Researcher: What surface does this nanobody cover?

Modeller: A patch made mostly of loops and helices on a DUF2442 domain-containing protein from Flavobacteriales. All structures and binding outcomes here are computed, with no measurement behind them.

Researcher: The target sequence is: MMTLIWVTKAEYVSDYKINFTFNTGEEVIVNLEQYLDDGIFLKLKKKDYFRNFKLNSWTVEWENGADFSPEFLYSLKPDKELIL

The starting nanobody is: QVQLVESGGGLVQPGGSLRLSCAASGSNFGLSIHGWYRQAPGKQRELVAHILNTRYTNYADSVKGRFTISRDNAKNTVYLQMNSLKPEDTAVYYCNERKLPIGSHSPYDDDGYQSWGQGTQVTVSS

Numbering runs sequentially along each chain, without an antibody scheme. Each trial mutates the parent sequence, the best binder so far, and is compared with it. Are Tyr56Leu, Asn58Asp and Pro101Arg harmful or helpful?

Modeller: Very helpful, by prediction, and this becomes the parent sequence. The start has no reliable placement on the target. Now, in CDR2, Leu56 rests against target Thr3, Ile5 and Tyr74, while Asp58 touches target Met1 and hydrogen-bonds to the backbone of Met2 and Thr3. In CDR3, Arg101's backbone bonds to target Ser69. Leucine plausibly suits that partly nonpolar patch, and aspartate accepts hydrogen bonds well, but no mutation can be credited alone.

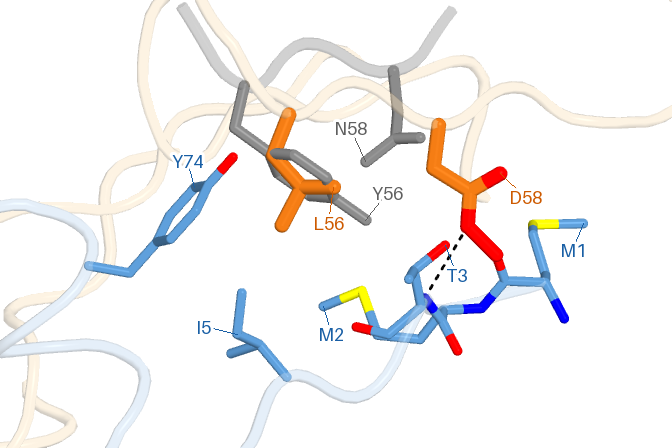
Tyr56Leu and Asn58Asp, old side chains gray and new ones orange, with target Met1, Met2, Thr3, Ile5 and Tyr74 in blue. The close-ups each come from a single predicted structure, whose polar contacts are dashed; the discussion ignores those that don't recur across predictions.

Researcher: What happens to binding with Gly30Arg, Leu31Glu and Leu52Phe?

Modeller: Predicted binding decreases sharply, so the parent sequence stays. In CDR1, Gly30 grazes target Ser75 and Leu31 meets target Phe72; Leu52 in CDR2 lies against target Glu71 and Tyr74. The variant cannot be placed reliably. Putting a charge beside an aromatic ring may contribute.

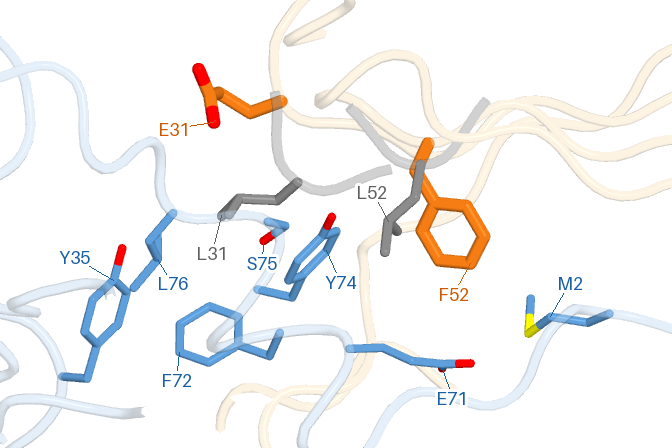
Leu52Phe and Leu31Glu with target Glu71, Phe72 and Tyr74.

Researcher: Do Leu52Arg, Arg98Leu and Gly103Ala raise, lower or preserve binding?

Modeller: They roughly preserve predicted binding and are not carried forward. CDR3 loses Arg98's salt bridge to target Glu71, but Arg52 forms its own, also contacting target Met2, Tyr74 and the Thr3 backbone. One arginine may compensate for the other. Ala103, like the glycine, only skims the target. Elsewhere, binder Asn53 gains contact with target Ser75, while binder Arg55 loses its salt bridge to target Glu26.

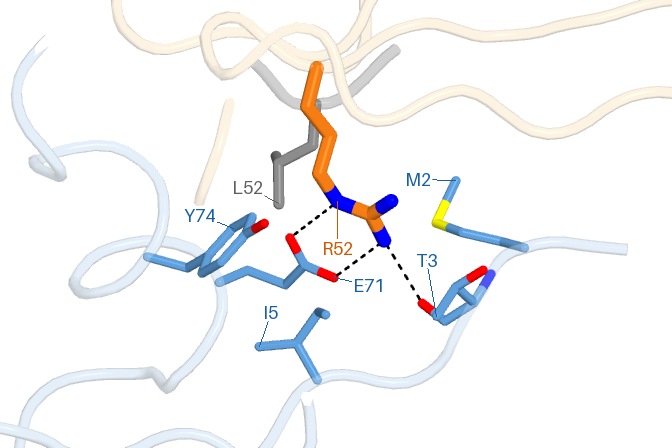
Leu52Arg with target Met2, Thr3, Glu71 and Tyr74.

Researcher: Do Leu56Tyr, Arg101Pro and Ser104Arg reduce affinity?

Modeller: Yes, predicted affinity falls greatly, leaving no dependable complex. Two starting residues return, and CDR3 loses Ser104, whose backbone and side chain hydrogen-bond to target Asp67. Proline lacks a backbone amide hydrogen, which may matter beside target Ser69, and arginine may be too long to replace serine.

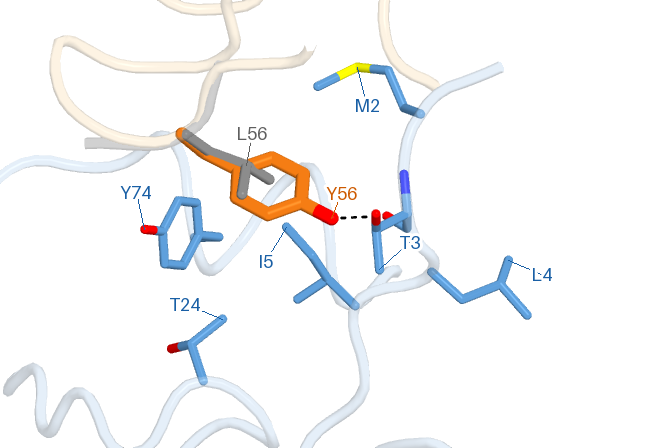
Leu56Tyr with target Thr3, Ile5 and Tyr74.

Researcher: Say what Leu31Val, His50Ile and Arg55His do to the interaction.

Modeller: They loosen the modelled interaction considerably. Val31 loses leucine's contact with target Phe72, and Ile50 in CDR2 loses histidine's with target Met2. His55 only brushes target Glu26, Tyr74 and Lys77, without arginine's salt bridge. Insufficient reach may be the common problem, despite a new contact between binder Ser106 and target Phe41.

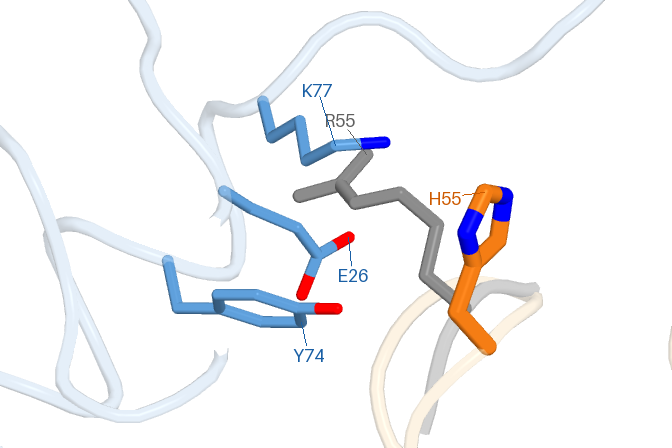
Arg55His with target Glu26, Tyr74 and Lys77.

Researcher: Leu100Arg, Arg101Tyr and Tyr108Lys: keep or toss?

Modeller: Toss; computed binding is far worse, and the placement uncertain. In the parent sequence's CDR3, Leu100 leans on target Glu71, Arg101 bonds through its backbone to target Ser69, and Tyr108 grazes target Asp38. Positive charges near those acids look attractive, but apparently proximity is not enough in this combination.

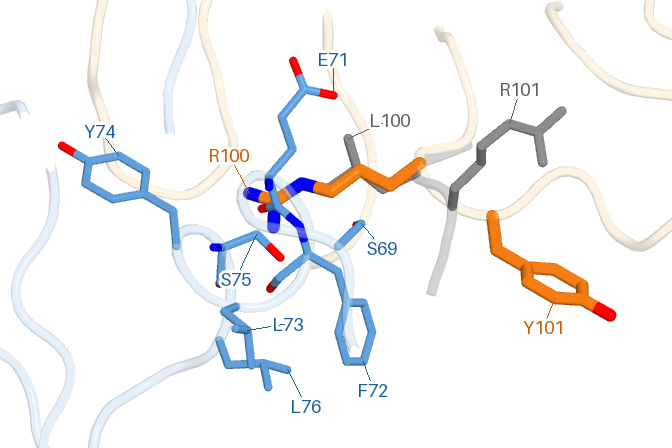
Leu100Arg and Arg101Tyr laid onto the parent sequence's pose, with target Ser69, Glu71 and Phe72.

Researcher: Are Arg55Tyr, Leu56Phe and His105Gln harmful or helpful?

Modeller: Very harmful, the prediction suggests, with no trustworthy docking. Tyrosine cannot reproduce Arg55's salt bridge to target Glu26, phenylalanine adds bulk where Leu56 meets target Ile5 and Tyr74, and glutamine removes the CDR3 ring resting on target Ile40. Any of these could contribute.

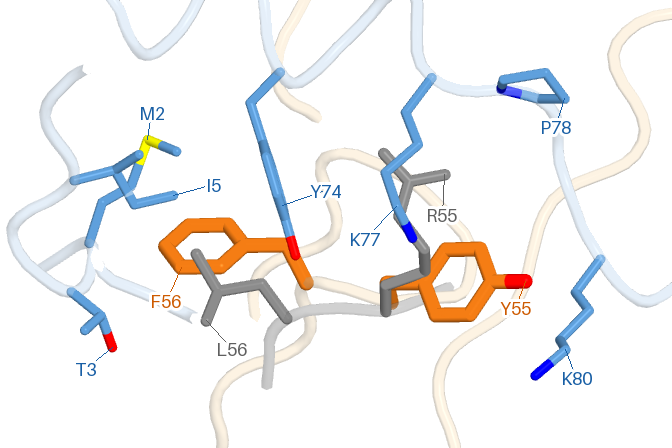
Arg55Tyr and Leu56Phe with target Thr3, Ile5, Tyr74 and Lys77.

Researcher: Suppose I introduce Gly30Asp, Gly112Glu and Tyr113Arg. What happens to binding?

Modeller: Predicted binding increases greatly, and this becomes the parent sequence. Asp30 skims target Ser75, as glycine does, and now Lys77 too, suggesting some charge attraction. CDR3 positions 112 and 113 make no lasting target contact before or after. The contacts do not explain so large a gain.

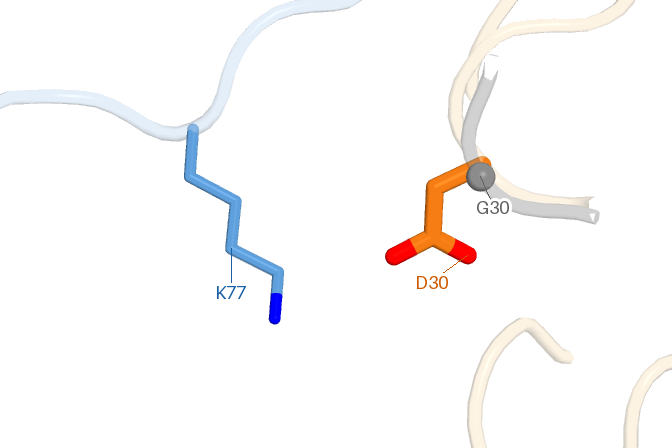
Gly30Asp with target Lys77.

Researcher: Do Ser104Asn, Pro107Asn and Tyr108Ser raise, lower or preserve binding?

Modeller: They lower predicted binding steeply, and no clear bound arrangement emerges. Ser104 bonds to target Asp67, Pro107 sits against target Asp38, Gly39 and Phe41, and Tyr108 now rests on that same Asp38. Exchanging both rings for small polar groups may cost packing and loop rigidity.

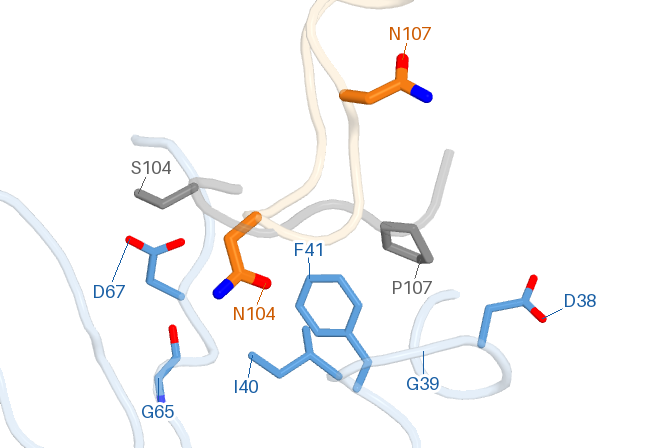
Pro107Asn and Ser104Asn laid onto the parent sequence's pose, with target Asp38, Phe41 and Asp67.

Researcher: Do Asp30Gly, Leu56Tyr and Ser104Pro reduce affinity?

Modeller: Yes, expected affinity drops heavily, with no credible placement. The charge near target Lys77 goes, and a larger ring replaces the leucine beside target Ile5. Pro104 has neither serine's hydroxyl nor its amide hydrogen, so it probably cannot keep the bonds to target Asp67.

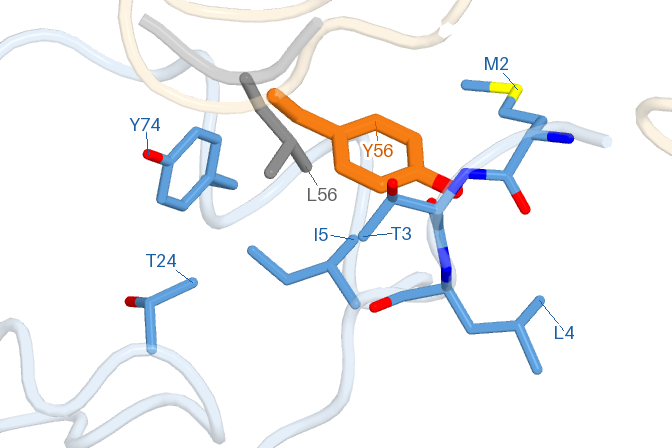
Leu56Tyr laid onto the parent sequence's pose, with target Thr3, Ile5 and Tyr74.

Researcher: What do Leu56Phe, Leu100Arg and Ile102Arg do to the interaction?

Modeller: They loosen it severely in the prediction, leaving the complex unresolved. Ile102 in CDR3 nestles among target Tyr35, Phe41, Phe68 and Phe72, and Leu100 covers target Glu71 and Phe72. Burying charge in that aromatic cluster is probably costly, though the effect of binder Phe56 cannot be separated out.

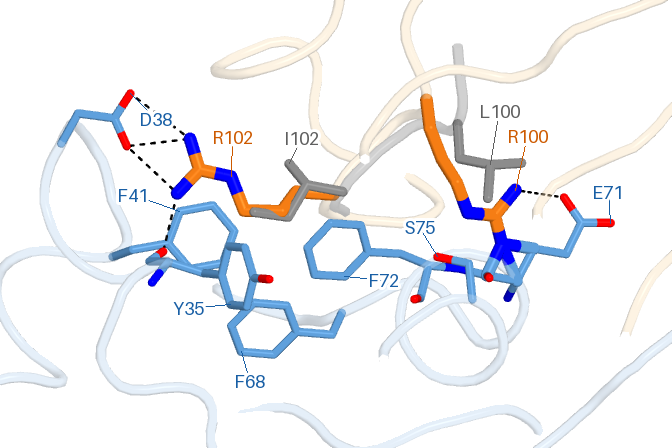
Ile102Arg and Leu100Arg with target Tyr35, Phe41, Phe68, Glu71 and Phe72.

Researcher: Tyr59Trp, Arg101Glu and Ile102Leu: keep or toss?

Modeller: Toss; modelled binding worsens greatly. CDR2 position 59 has no stable target contact either way, and Glu101 and Leu102 retain the backbone bonds to target Ser69. Leu102 keeps target Phe41 and Phe72 but loses Tyr35 and Phe68, hinting that side-chain branching matters. Binder Pro107 also leaves target Asp38 and Gly39, and binder Asn53 stops packing against target Tyr74.

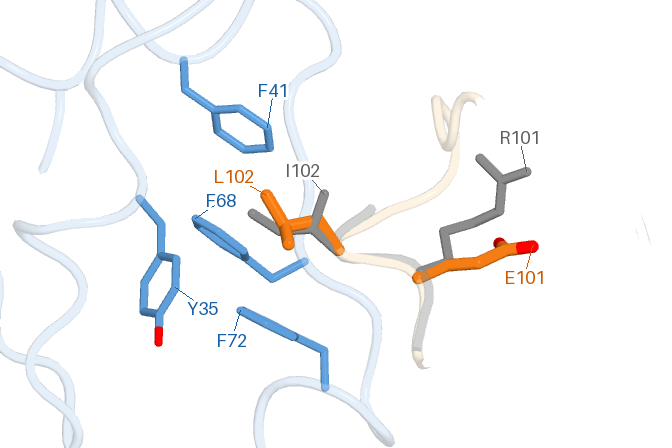
Ile102Leu and Arg101Glu with target Tyr35, Phe41, Phe68 and Phe72.

Researcher: Are Arg101Tyr, Gly103Lys and Ser104Asp harmful or helpful?

Modeller: Strongly harmful to predicted binding, with no convincing pose. This CDR3 stretch follows target Asp67, Phe68 and Ser69. Lysine may crowd the spot that Gly103 lightly touches, and Asp104 would face target Asp67 with a like charge where serine offers a hydrogen bond.

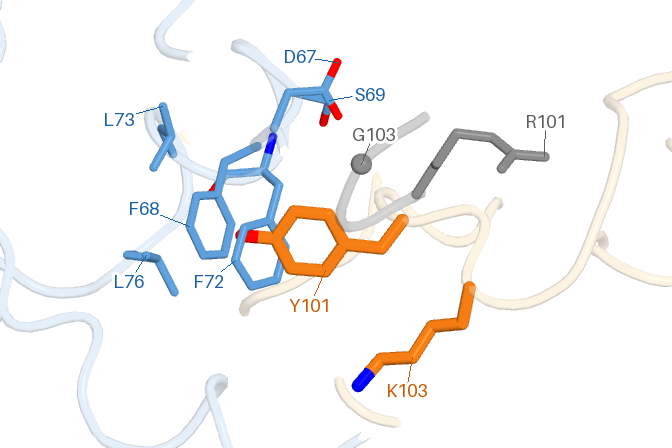
Arg101Tyr and Gly103Lys laid onto the parent sequence's pose, with target Asp67, Phe68 and Ser69.

Researcher: What happens to binding with Asp30Leu, Leu52Asp and Pro107Met?

Modeller: Computed binding decreases sharply, and the binder's position becomes uncertain. Asp52 would put negative charge where leucine meets target Glu71 and Tyr74, possibly repelling the glutamate. The acid near target Lys77 and the proline against target Phe41 also disappear.

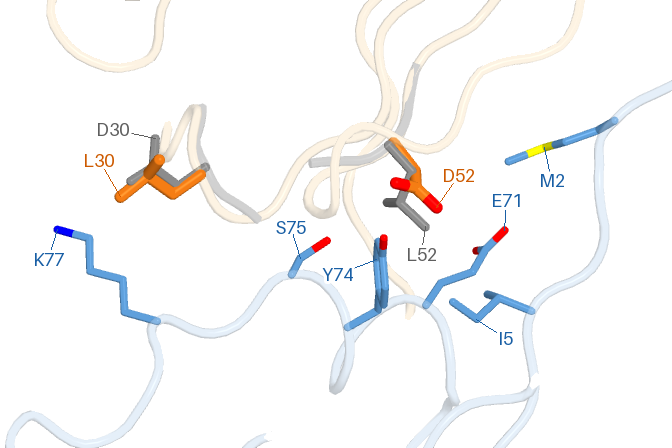
Leu52Asp and Asp30Leu laid onto the parent sequence's pose, with target Glu71, Tyr74 and Lys77.

Researcher: Do Ile33Ser, Pro107Thr and Asp109Thr raise, lower or preserve binding?

Modeller: They lower expected binding a great deal, without a reliable complex to inspect. Ile33 in CDR1 only brushes target Met2, and Asp109 in CDR3 has no persistent contact. Losing Pro107's fit against target Asp38, Gly39 and Phe41 is a plausible cause, but is not isolated.

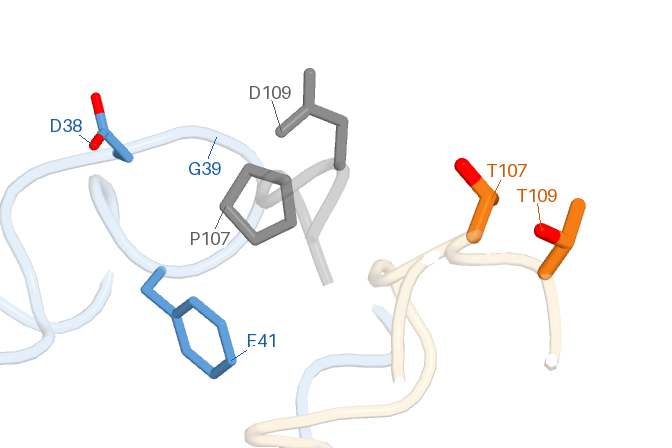
Pro107Thr and Asp109Thr laid onto the parent sequence's pose, with target Asp38, Gly39 and Phe41.

Researcher: Do Leu56Phe, Ile102Met and Tyr108Leu reduce affinity?

Modeller: Yes, predicted affinity is far lower. Phe56 keeps leucine's partners and adds target Thr24, while Met102 still reaches the whole aromatic cluster. However, Leu108 loses target Asp38, and the unchanged binder Pro107 loses target Asp38, Gly39 and Phe41. That release may outweigh the gains, which include binder Leu47 meeting target Met2 and binder His105 meeting target Gly65.

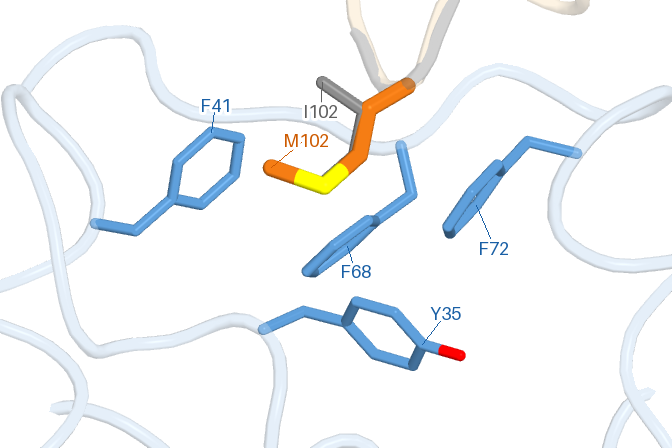
Ile102Met with target Tyr35, Phe41, Phe68 and Phe72.

Researcher: Say what Ile33Ala, Leu56Arg and Pro107Arg do to the interaction.

Modeller: They greatly loosen the computed interaction, and no settled placement remains. Alanine trims a marginal contact with target Met2. Long, charged arginines replace compact residues against target Ile5 and Tyr74 on one side and Phe41 on the other, probably a poor match for both patches.

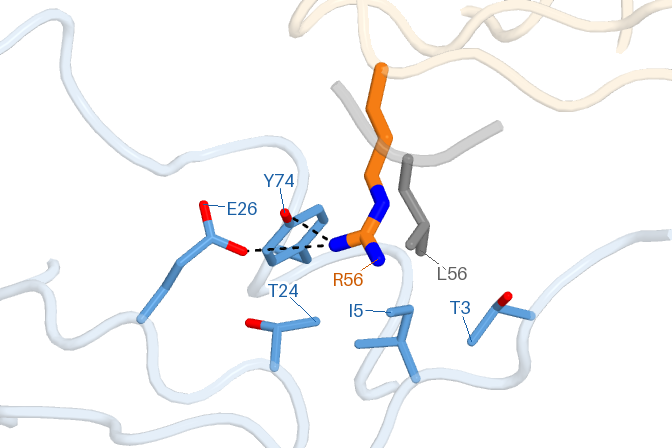
Leu56Arg with target Thr3, Ile5, Glu26 and Tyr74.

Researcher: Leu31Ser, Thr57Ile and Pro107Val: keep or toss?

Modeller: Toss; predicted binding is much worse. Ser31 loses target Phe72 and only grazes Ser75. Ile57 in CDR2 gives up a faint contact with target Thr3, and Val107 holds none of proline's contacts. Binder Ile102 also loses target Tyr35, so thinner coverage of the aromatic surface may explain the decline.

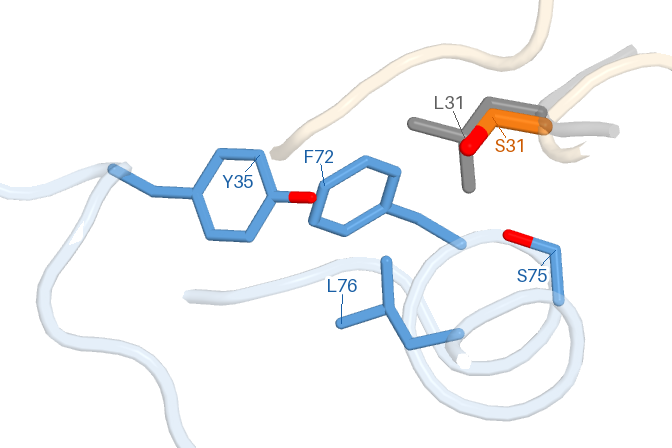
Leu31Ser with target Tyr35, Phe72 and Ser75.

Researcher: Which design is best overall?

Modeller: The one carrying Tyr56Leu, Asn58Asp and Pro101Arg together with Gly30Asp, Gly112Glu and Tyr113Arg. It is predicted to bind far better than the start, with a confidently modelled interface.

Its sequence is: QVQLVESGGGLVQPGGSLRLSCAASGSNFDLSIHGWYRQAPGKQRELVAHILNTRLTDYADSVKGRFTISRDNAKNTVYLQMNSLKPEDTAVYYCNERKLRIGSHSPYDDDERQSWGQGTQVTVSS

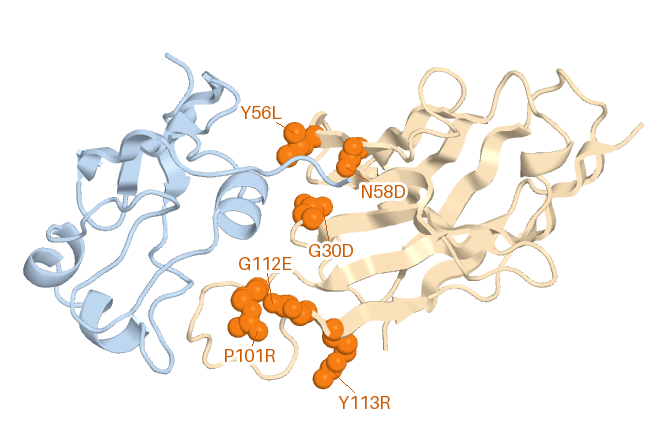
The final complex, target pale blue and binder pale orange, with side chains that differ from the start as orange spheres.

Researcher: What does this target want from a binder?

Modeller: The predictions favor aliphatic side chains on its aromatic surface: Ile102 among target Tyr35, Phe41, Phe68 and Phe72, Leu31 and Leu100 against target Phe72, and Leu52 and Leu56 around target Tyr74. The rings of binder His105, Pro107 and Tyr108 cover the target loop from Asp38 to Phe41.

Around that packing, they favor well-placed polar partners: Asp58 for the backbone of target Met2 and Thr3, a small hydroxyl at 104 for target Asp67, and backbone bonds from 101 and 102 to target Ser69. Arg55 pairs with target Glu26 and Arg98 with target Glu71, a role Arg52 can apparently take over. Binder Asp30, Glu112 and Arg113 are favored as a set, for unclear reasons.

Because the mutations come in groups, single-position lessons remain inferences. With that caution, the predictions favor avoiding charge at binder positions 31, 56, 100 and 102, aromatic rings at 56, shorter side chains at 31 and 55, and replacement of Ile102, Ser104 or Pro107.